# Shaping a nanobody against chorismate mutase

A phenylalanine sits on a loop at an otherwise helical site on chorismate mutase from Actinomycetospora. It is the site's only aromatic residue, and the helices beside it mix small and hydrophobic side chains with charged ones. The nanobody variants below were directed at this surface, and each was built on and compared with the baseline, meaning the best design up to that point. All structures and binding effects are model predictions, and experiments might show something different.

Target sequence: MSDELEVLRAELDGIDEALYALVRDRMRCIERVGAVKARAGTPVFQPGRAAEVERQAAARAREHGLDEGFLVRLADLLMAEAIRVEEAIVARGTGQAGVSNDGPANSPPT

Starting nanobody: QVQLVETGGGLVQPGGSLRLSCTASGYNFSEYTMNWVRQAPGKGLEWLSGIHSSNGAAYYVDSVKGRFTISRDNAKNTLYLQMNSLQPDDTAVYFCARLEGEIDGKLIPEYWGQGTQVTVSS

Structure prediction before any mutation:
């Protein structure tokens, strides 16, 4: 009984490690997205795209038998962190000593 | 069935303030990002601000950043926009909206209200 729980916890630990590695990979991709937005003058926050991401999370929750509110909240959390990183990257692209700001408005992730 | 009702618009002088409210019914308000958009006469929708449901992260178009504050009360199904330092260019009908996405760079609302008029004029 306690051995079975310990086995399942080891399984979860392995799943969690894979999950964290995917988050790392996602953030590496987000850094590249931020660089593209900085060069192109594209807004970081794009509200239409954010709405599409939420709708996709809701659809995936239904497809996989997951709680819809949970997966939408997860998508929102991932988007918020992506925006934070993208904004920092865009600011560095314009944020040298004596920086003039002529960039576009803030917008949602790609 | 789904209803979004905006209130709080009016006539103000430049530099003035208004607080808009939006009450939602008929859908799961607490799970989705809500937005404020506006439309000046003869123009398309302009997105102003959005706020996530659970983590409270809020986003703004540059022209209103620092002047406008979005907030929400999920227990009351109510969205707010505090607008300070209003300028004549802020004159528009203001809508709260849940967005579906965009086509050709134009926002597509899924649900939106009747709007509330904001007029900034001396």
């Amino acid at each position: 009984m306690s051995d079975e729980l310990e086995v399942l916890r080891a399984e979860l630990d392995g799943i969690d490690e894979a999950l964290y590695a995917l988050v790392r990979d996602r953030m590496r991709c987000i850094e590249r997205v931020g660089a593209v937005k900085a060069r192109a003058g594209t807004p970081v926050f794009q509200p239409g795209r954010a709405a599409e991401v939420e709708r996709q999370a809701a659809a995936r929750a239904r497809e996989h038998g997951l709680d819809e509110g949970f997966l939408v909240r997860l998508a929102d959390l991932l988007m918020a962190e992506a925006i934070r990183v993208e904004e920092a990257i865009v600011a560095r692209g314009t944020g040298q000593a004596g920086v003039s700001n002529d960039g576009p408005a803030n917008s949602p992730p790609t | 069935q789904v209803q979004l009702v905006e209130t709080g618009g009016g006539l103000v002088q430049p530099g003035g303030s208004l607080r808009l409210s939006c009450t939602a019914s008929g859908y799961n308000f607490s799970e989705y990002t809500m937005n404020w958009v506006r439309q000046a006469p003869g123009k398309g929708l302009e997105w102003l601000s959005g706020i996530h449901s659970s983590n409270g992260a809020a986003y703004y178009v540059d022209s209103v950043k620092g002047r406008f504050t979005i907030s929400r009360d999920n227990a009351k199904n109510t969205l707010y926009l505090q607008m300070n330092s209003l300028q004549p260019d802020d004159t528009a009908v203001y809508f709260c909206a849940r967005l579906e996405g965009e086509i050709d760079g134009k926002l597509i609302p899924e649900y939106w209200g009747q709007g509330t008029q904001v007029t900034v004029s001396s």

Residues are numbered sequentially along each chain, without an antibody numbering scheme. In the starting model, the nanobody's CDR1 loop lay against target E54, E68, G69 and V72. CDR2 reached target R73, D76, I83 and the loop phenylalanine, F45, while CDR3 met target P47 and G48. Framework residue W47 rested against both F45 and P47 of the target.

## 1. Y32K/S53R/L99E

With Y32K/S53R/L99E, predicted binding was much weaker than for the starting design. Binder Y32 had leaned on target E54 and V72 and hydrogen-bonded to E68, binder L99 had covered target P47, and binder S53 had grazed target D76. The variant could not be placed reliably. Putting charges where a ring and a hydrophobic side chain had made contact may have been costly, but no single substitution can be blamed.

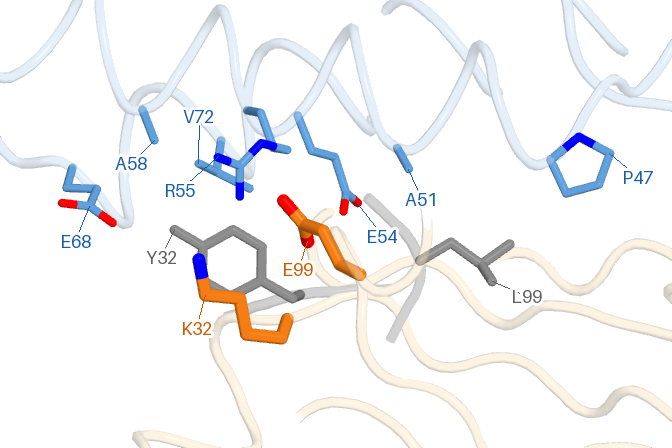
Y32K and L99E are overlaid on the earlier pose near target P47, E54, E68 and V72, with old side chains in gray, new ones in orange and target residues in blue. Each close-up shows one of several predicted models, with close polar atoms joined by dashes; a bond that most other predictions lack is treated as absent in the text.

## 2. Y59M

Y59M, in CDR2, lowered predicted affinity. The tyrosine had rested against target F45 and I83, a hydrophobic pair well suited to an aromatic ring. Flexible methionine may have fitted that surface less well, although there was no dependable pose to confirm this.

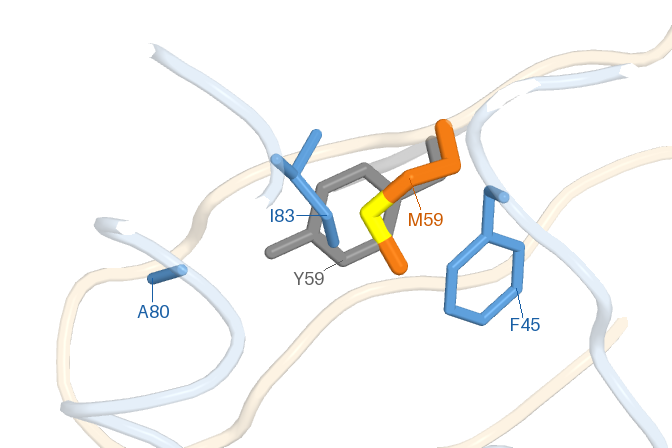
Y59M is shown with target F45, A80 and I83.

## 3. S54G

S54G left predicted affinity about the same. Binder S54 had touched target R73, whereas glycine made no consistent contact. The nanobody shifted, and its S53 gained hydrogen bonds to target D76. Meanwhile, binder Y32 lost its contact with target E54 and its bond to E68, and binder T33 lost its backbone bond to target E54. These gains and losses may have offset each other, and the baseline was unchanged.

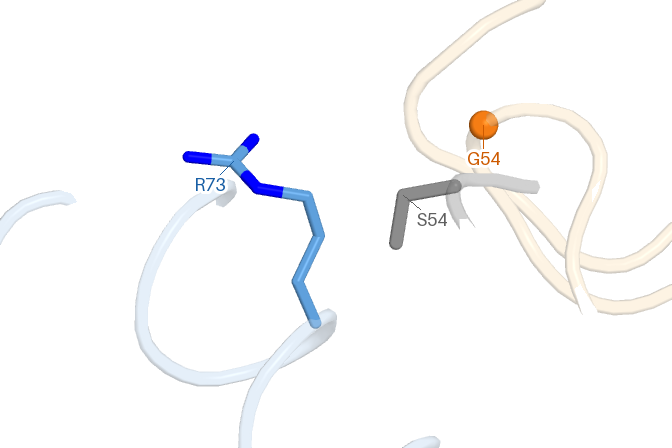
S54G is shown beside target R73.

## 4. H52R

Predicted binding was essentially unchanged by H52R. The CDR2 histidine had sat against target D76, and the longer arginine formed salt bridges with target E54 and D76 while reaching M79. Binder E31 also gained a salt bridge to target R73, and binder S53 a hydrogen bond to target D76. The richer contacts brought no clear advantage, perhaps because charged groups must give up water to pair. Histidine stayed.

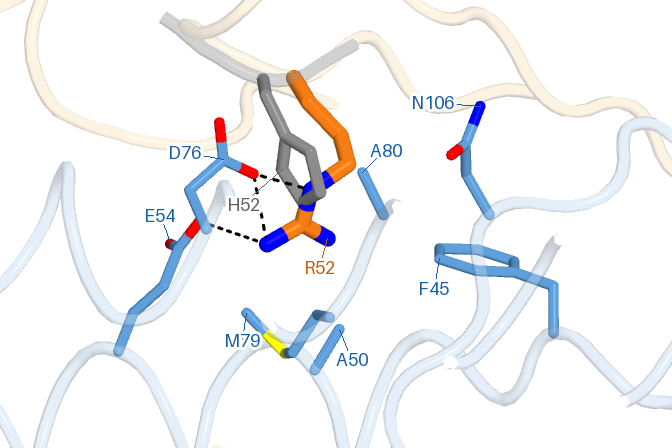
H52R appears among target F45, E54, D76 and M79.

## 5. E100Y

E100Y, in CDR3, was expected to enhance affinity. Glutamate had only brushed target A51, E52 and R55. Tyrosine settled against R55 and hydrogen-bonded to it through the binder backbone, although binder E102 loosened its contact with target G48.

An aromatic ring offers a broad surface for an arginine to lie along, and removing a negative charge near target E52 may also have helped. E100Y became part of the baseline.

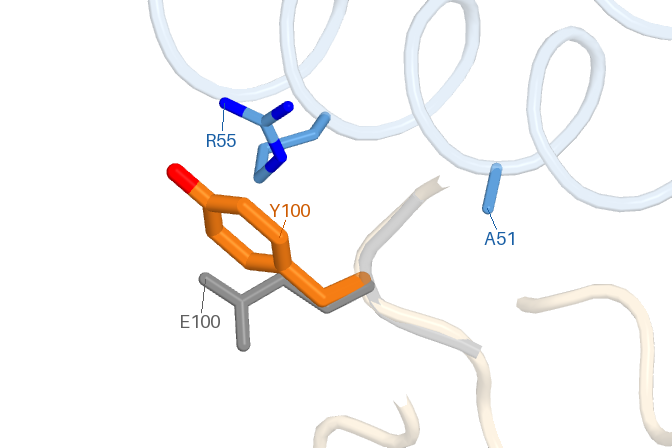
E100Y is shown with target A51 and R55.

## 6. E102D

E102D made little difference to predicted affinity. Binder E102 had been only loosely associated with target G48 and E52, and the shorter aspartate sat against G48. Keeping the charge while adjusting a marginal contact apparently mattered little, and the substitution was not carried forward.

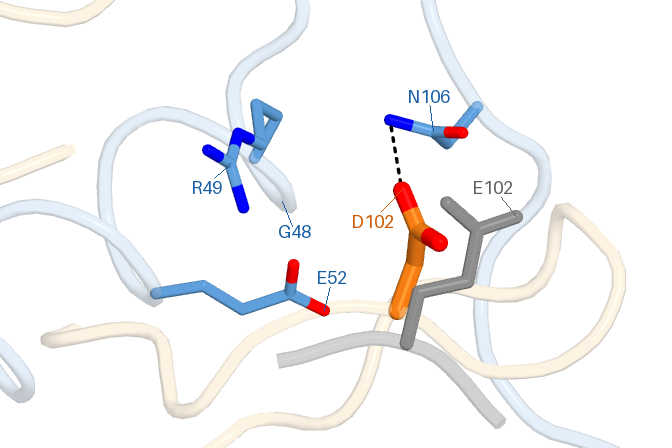
E102D appears near target G48, R49 and E52.

## 7. Y59F/Y100F/G101D

Predicted affinity was far lower for Y59F/Y100F/G101D. In the baseline, binder Y59 met target F45 and I83, binder Y100 met target R55, and binder G101 skimmed target G48, A51 and E52. No reliable arrangement emerged for the variant. Both tyrosines lost their hydroxyl groups, and aspartate added bulk and negative charge near target E52. Repulsion there is plausible, but the effects cannot be separated.

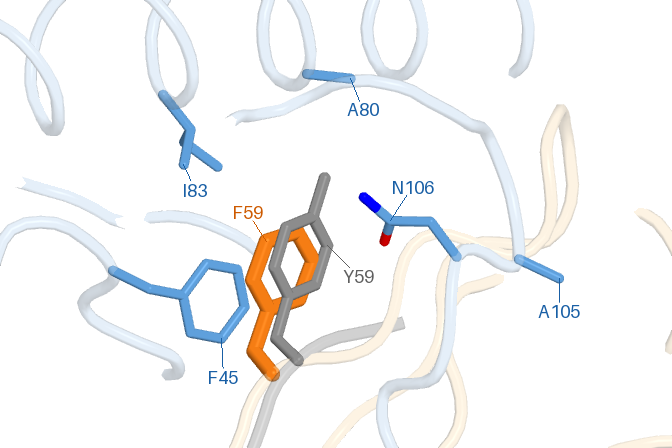
Y59F is shown with target F45, A80 and I83.

## 8. Y59S

Y59S strengthened predicted binding. Where tyrosine had spanned target F45 and I83, serine hydrogen-bonded to the backbone of F45 and touched P47. The nanobody moved, bringing its E31 into a salt bridge with target R73 and its T33 against target P47. In exchange, binder Y32 lost its bond to target E68, binder W47 left target F45, and binder S54 left target R73.

A small polar side chain seems to have allowed a different fit that methionine could not offer. The baseline now carried Y59S/E100Y.

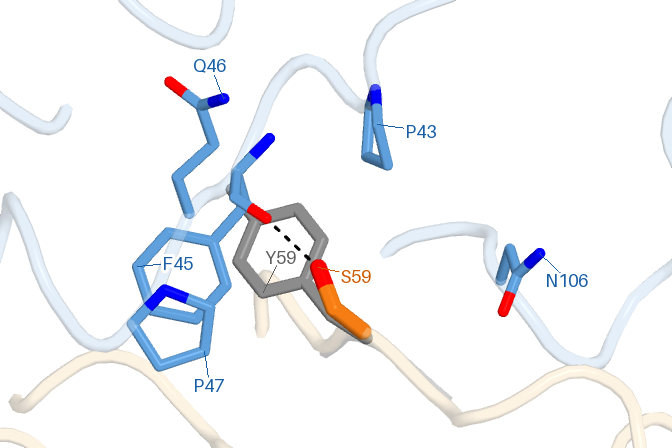
Y59S is shown near target F45, Q46 and P47, with the earlier binder overlaid on the new pose.

## 9. M34A/S53G/S59Y

For M34A/S53G/S59Y, predicted affinity was higher than the baseline's. The restored tyrosine again met target F45 and I83. Binder G53 only grazed target D76, to which serine had hydrogen-bonded, and binder position 34 made no steady target contact before or after.

The pose shifted again. Binder Y32, W47 and S54 recovered their contacts with target E68, F45 and R73, respectively. Binder T33 left target P47, binder H52 left target F45, and binder E31 lay less snugly against target R73 while keeping its salt bridge.

Serine had just outperformed tyrosine at position 59, so the smaller residues at 34 and 53 may have helped the loops settle around the tyrosine arrangement. Neither was tested alone. The baseline became the starting sequence plus M34A/S53G/E100Y.

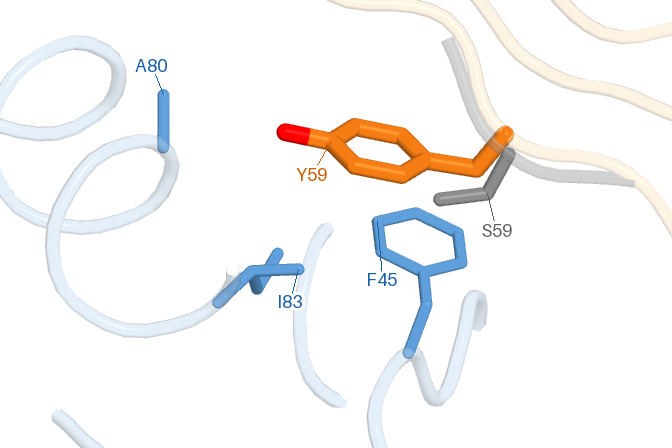
S59Y is shown near target F45, A80 and I83, with the earlier binder overlaid on the new pose.

## 10. G101Y

G101Y was expected to reduce affinity. The CDR3 glycine had made glancing contact with target G48, A51 and E52, while tyrosine lay directly against E52. That added contact does not explain the result. Glycine permits backbone shapes that other residues resist, so the loop may have needed its flexibility or small size.

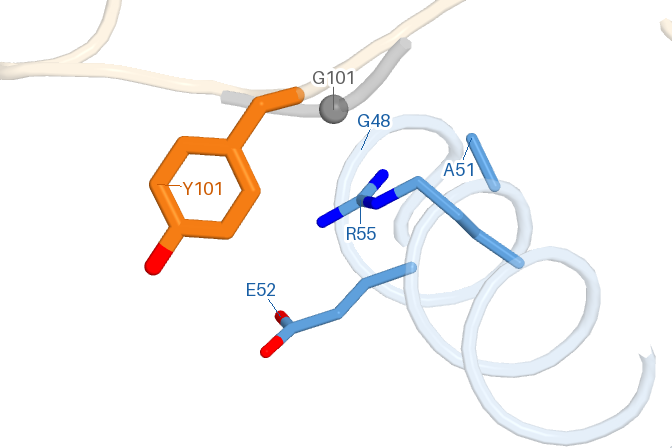
G101Y appears with target G48, A51, E52 and R55.

## 11. E102N

With E102N, predicted binding stayed about level. Asparagine removed a negative charge and formed a backbone hydrogen bond to target E52, where glutamate had made only light contact with G48 and E52. Together with E102D, this suggested that the position tolerates similar polar residues. The baseline kept E102.

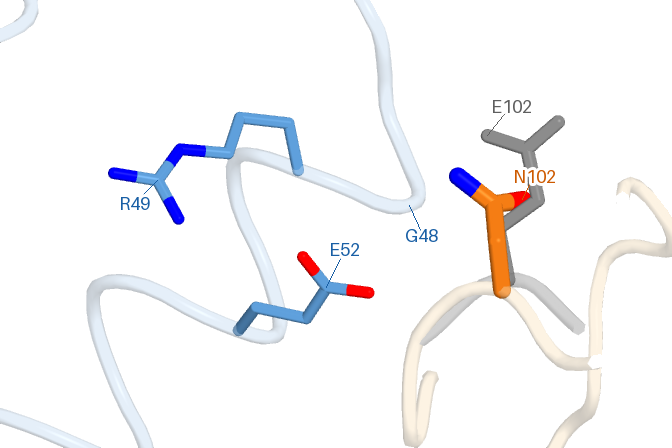
E102N is shown beside target G48, R49 and E52.

## 12. L99D/Y100V/L107I

L99D/Y100V/L107I sharply weakened predicted binding. Binder L99 and L107 had both rested on target P47, and binder Y100 on target R55. The variant had no trustworthy pose. Aspartate is a poor partner for proline's nonpolar ring, and valine offers arginine less surface than tyrosine does. Either could have contributed, as could the altered branching at binder position 107.

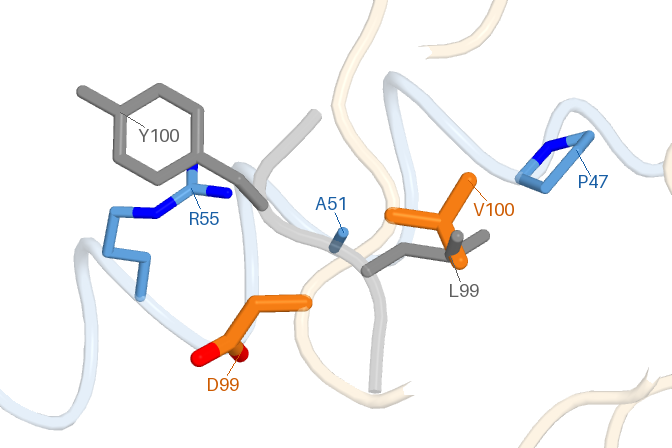
Y100V and L99D are shown with target P47, A51 and R55.

## 13. H52R/L99Y/Y100E

H52R/L99Y/Y100E gave much lower predicted affinity. In this baseline, binder H52 contacted target D76, M79 and A80, while binder L99 and Y100 covered target P47 and R55. Where the variant would sit remained uncertain.

H52R alone had been neutral in the starting design, so suspicion falls more on CDR3. Y100E undid an earlier gain, and L99Y put a larger side chain at the position facing the proline.

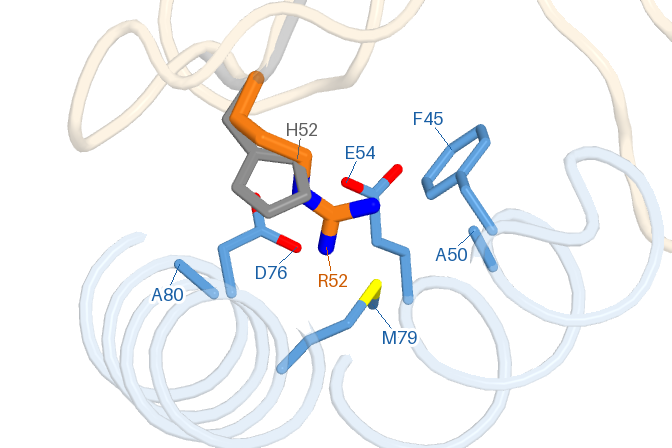
H52R is overlaid on the earlier pose among target E54, D76, M79 and A80.

## 14. Y32R/Y59I/Y100L

Predicted binding was far weaker with Y32R/Y59I/Y100L. Binder R32 only skimmed target E54, R55, A58 and V72, lacking the tyrosine's close fit and its hydrogen bond to target E68. Binder I59 kept target F45 but lost I83, touching N106 and S107 in the target's tail instead. Binder L100 preserved both the contact and the backbone bond with target R55.

Elsewhere, binder E102 gained contact with target G48, but binder E31 lost its salt bridge to target R73 and binder H52 lost target M79 and A80. The pattern points toward CDR1 and CDR2 without isolating a cause.

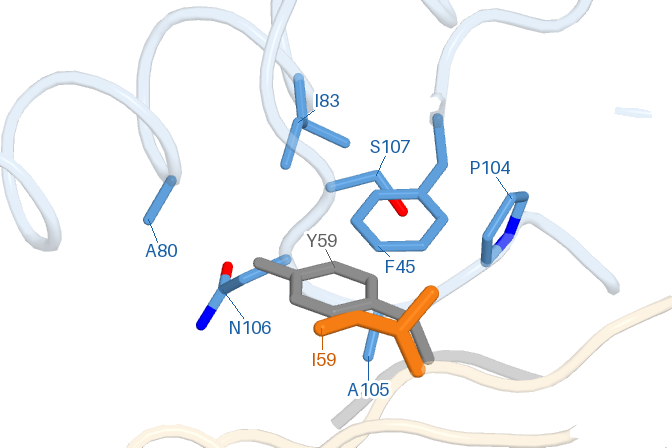
Y59I appears with target F45, I83, N106 and S107.

## 15. S54F

S54F had no appreciable effect on predicted affinity. Phenylalanine lay against target R73, as serine had. Glycine had also been neutral in the starting design, so side-chain size seemed to matter little at this CDR2 position. Serine was retained.

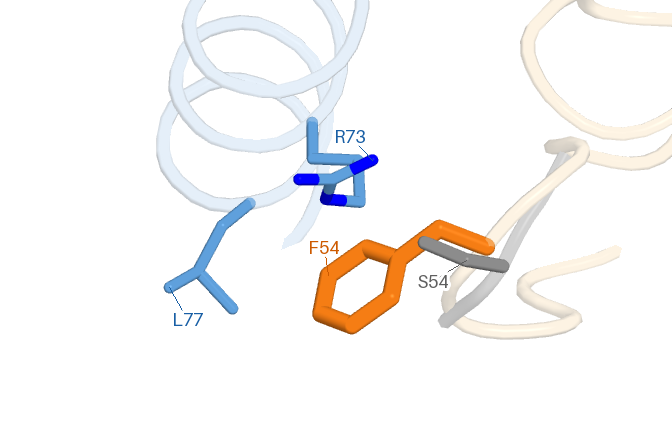
S54F is shown near target R73 and L77.

## 16. Y59V

Y59V was expected to reduce affinity greatly. Valine still touched target F45 but no longer reached I83. The losses spread along CDR2, as binder H52 lost target M79 and A80 and binder N55 lost its hydrogen bond to the backbone of target D76. Valine has neither tyrosine's reach nor serine's hydroxyl, so it may have supported neither arrangement.

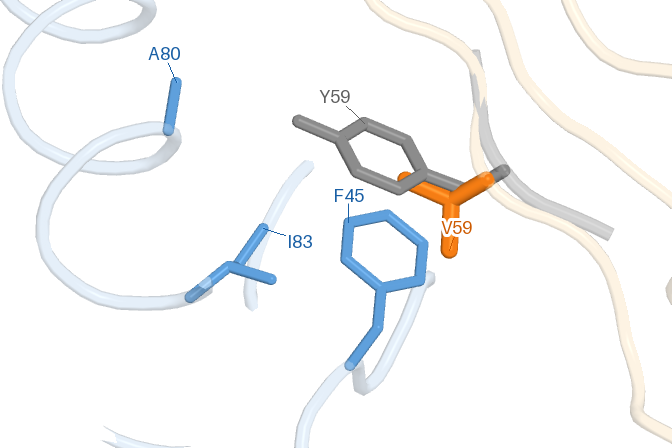
Y59V is shown with target F45, A80 and I83.

## What this target wants from a binder

The best design overall was variant 9, which differed from the start by M34A/S53G/E100Y. Its predicted binding was much stronger than the starting design's, and its interface was modelled with confidence.

Final nanobody: QVQLVETGGGLVQPGGSLRLSCTASGYNFSEYTANWVRQAPGKGLEWLSGIHGSNGAAYYVDSVKGRFTISRDNAKNTLYLQMNSLQPDDTAVYFCARLYGEIDGKLIPEYWGQGTQVTVSS

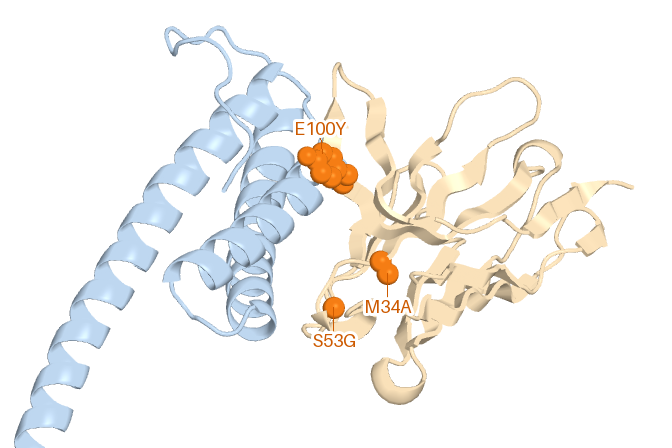
The whole complex is shown with the target in pale blue, the binder in pale orange and the side chains that differ from the start as orange spheres.

The predictions favored nonpolar cover for target F45 and P47, supplied by binder W47, Y59, L99 and L107. At position 59, they favored a tyrosine reaching from target F45 to I83, or a serine bonding to the loop backbone in a shifted pose. Methionine and valine were poorer choices there.

Along the helices, they favored tyrosine over glutamate at binder position 100, against target R55. The best model also placed binder Y32 and T33 at target E54, with the tyrosine bonding to target E68. Binder E31 paired with target R73, and binder H52 and N55 met target D76. Small residues at binder positions 34 and 53 were favored as a combination, and glycine was preferred at 101. Binder positions 54 and 102 tolerated the replacements tried.

The predictions argued against bulk at binder position 101 and, on the evidence of combined substitutions only, against charge at 32 or 99. Extra salt bridges or hydrogen bonds did not reliably raise predicted affinity, so they are best weighed by what happens to the rest of the interface.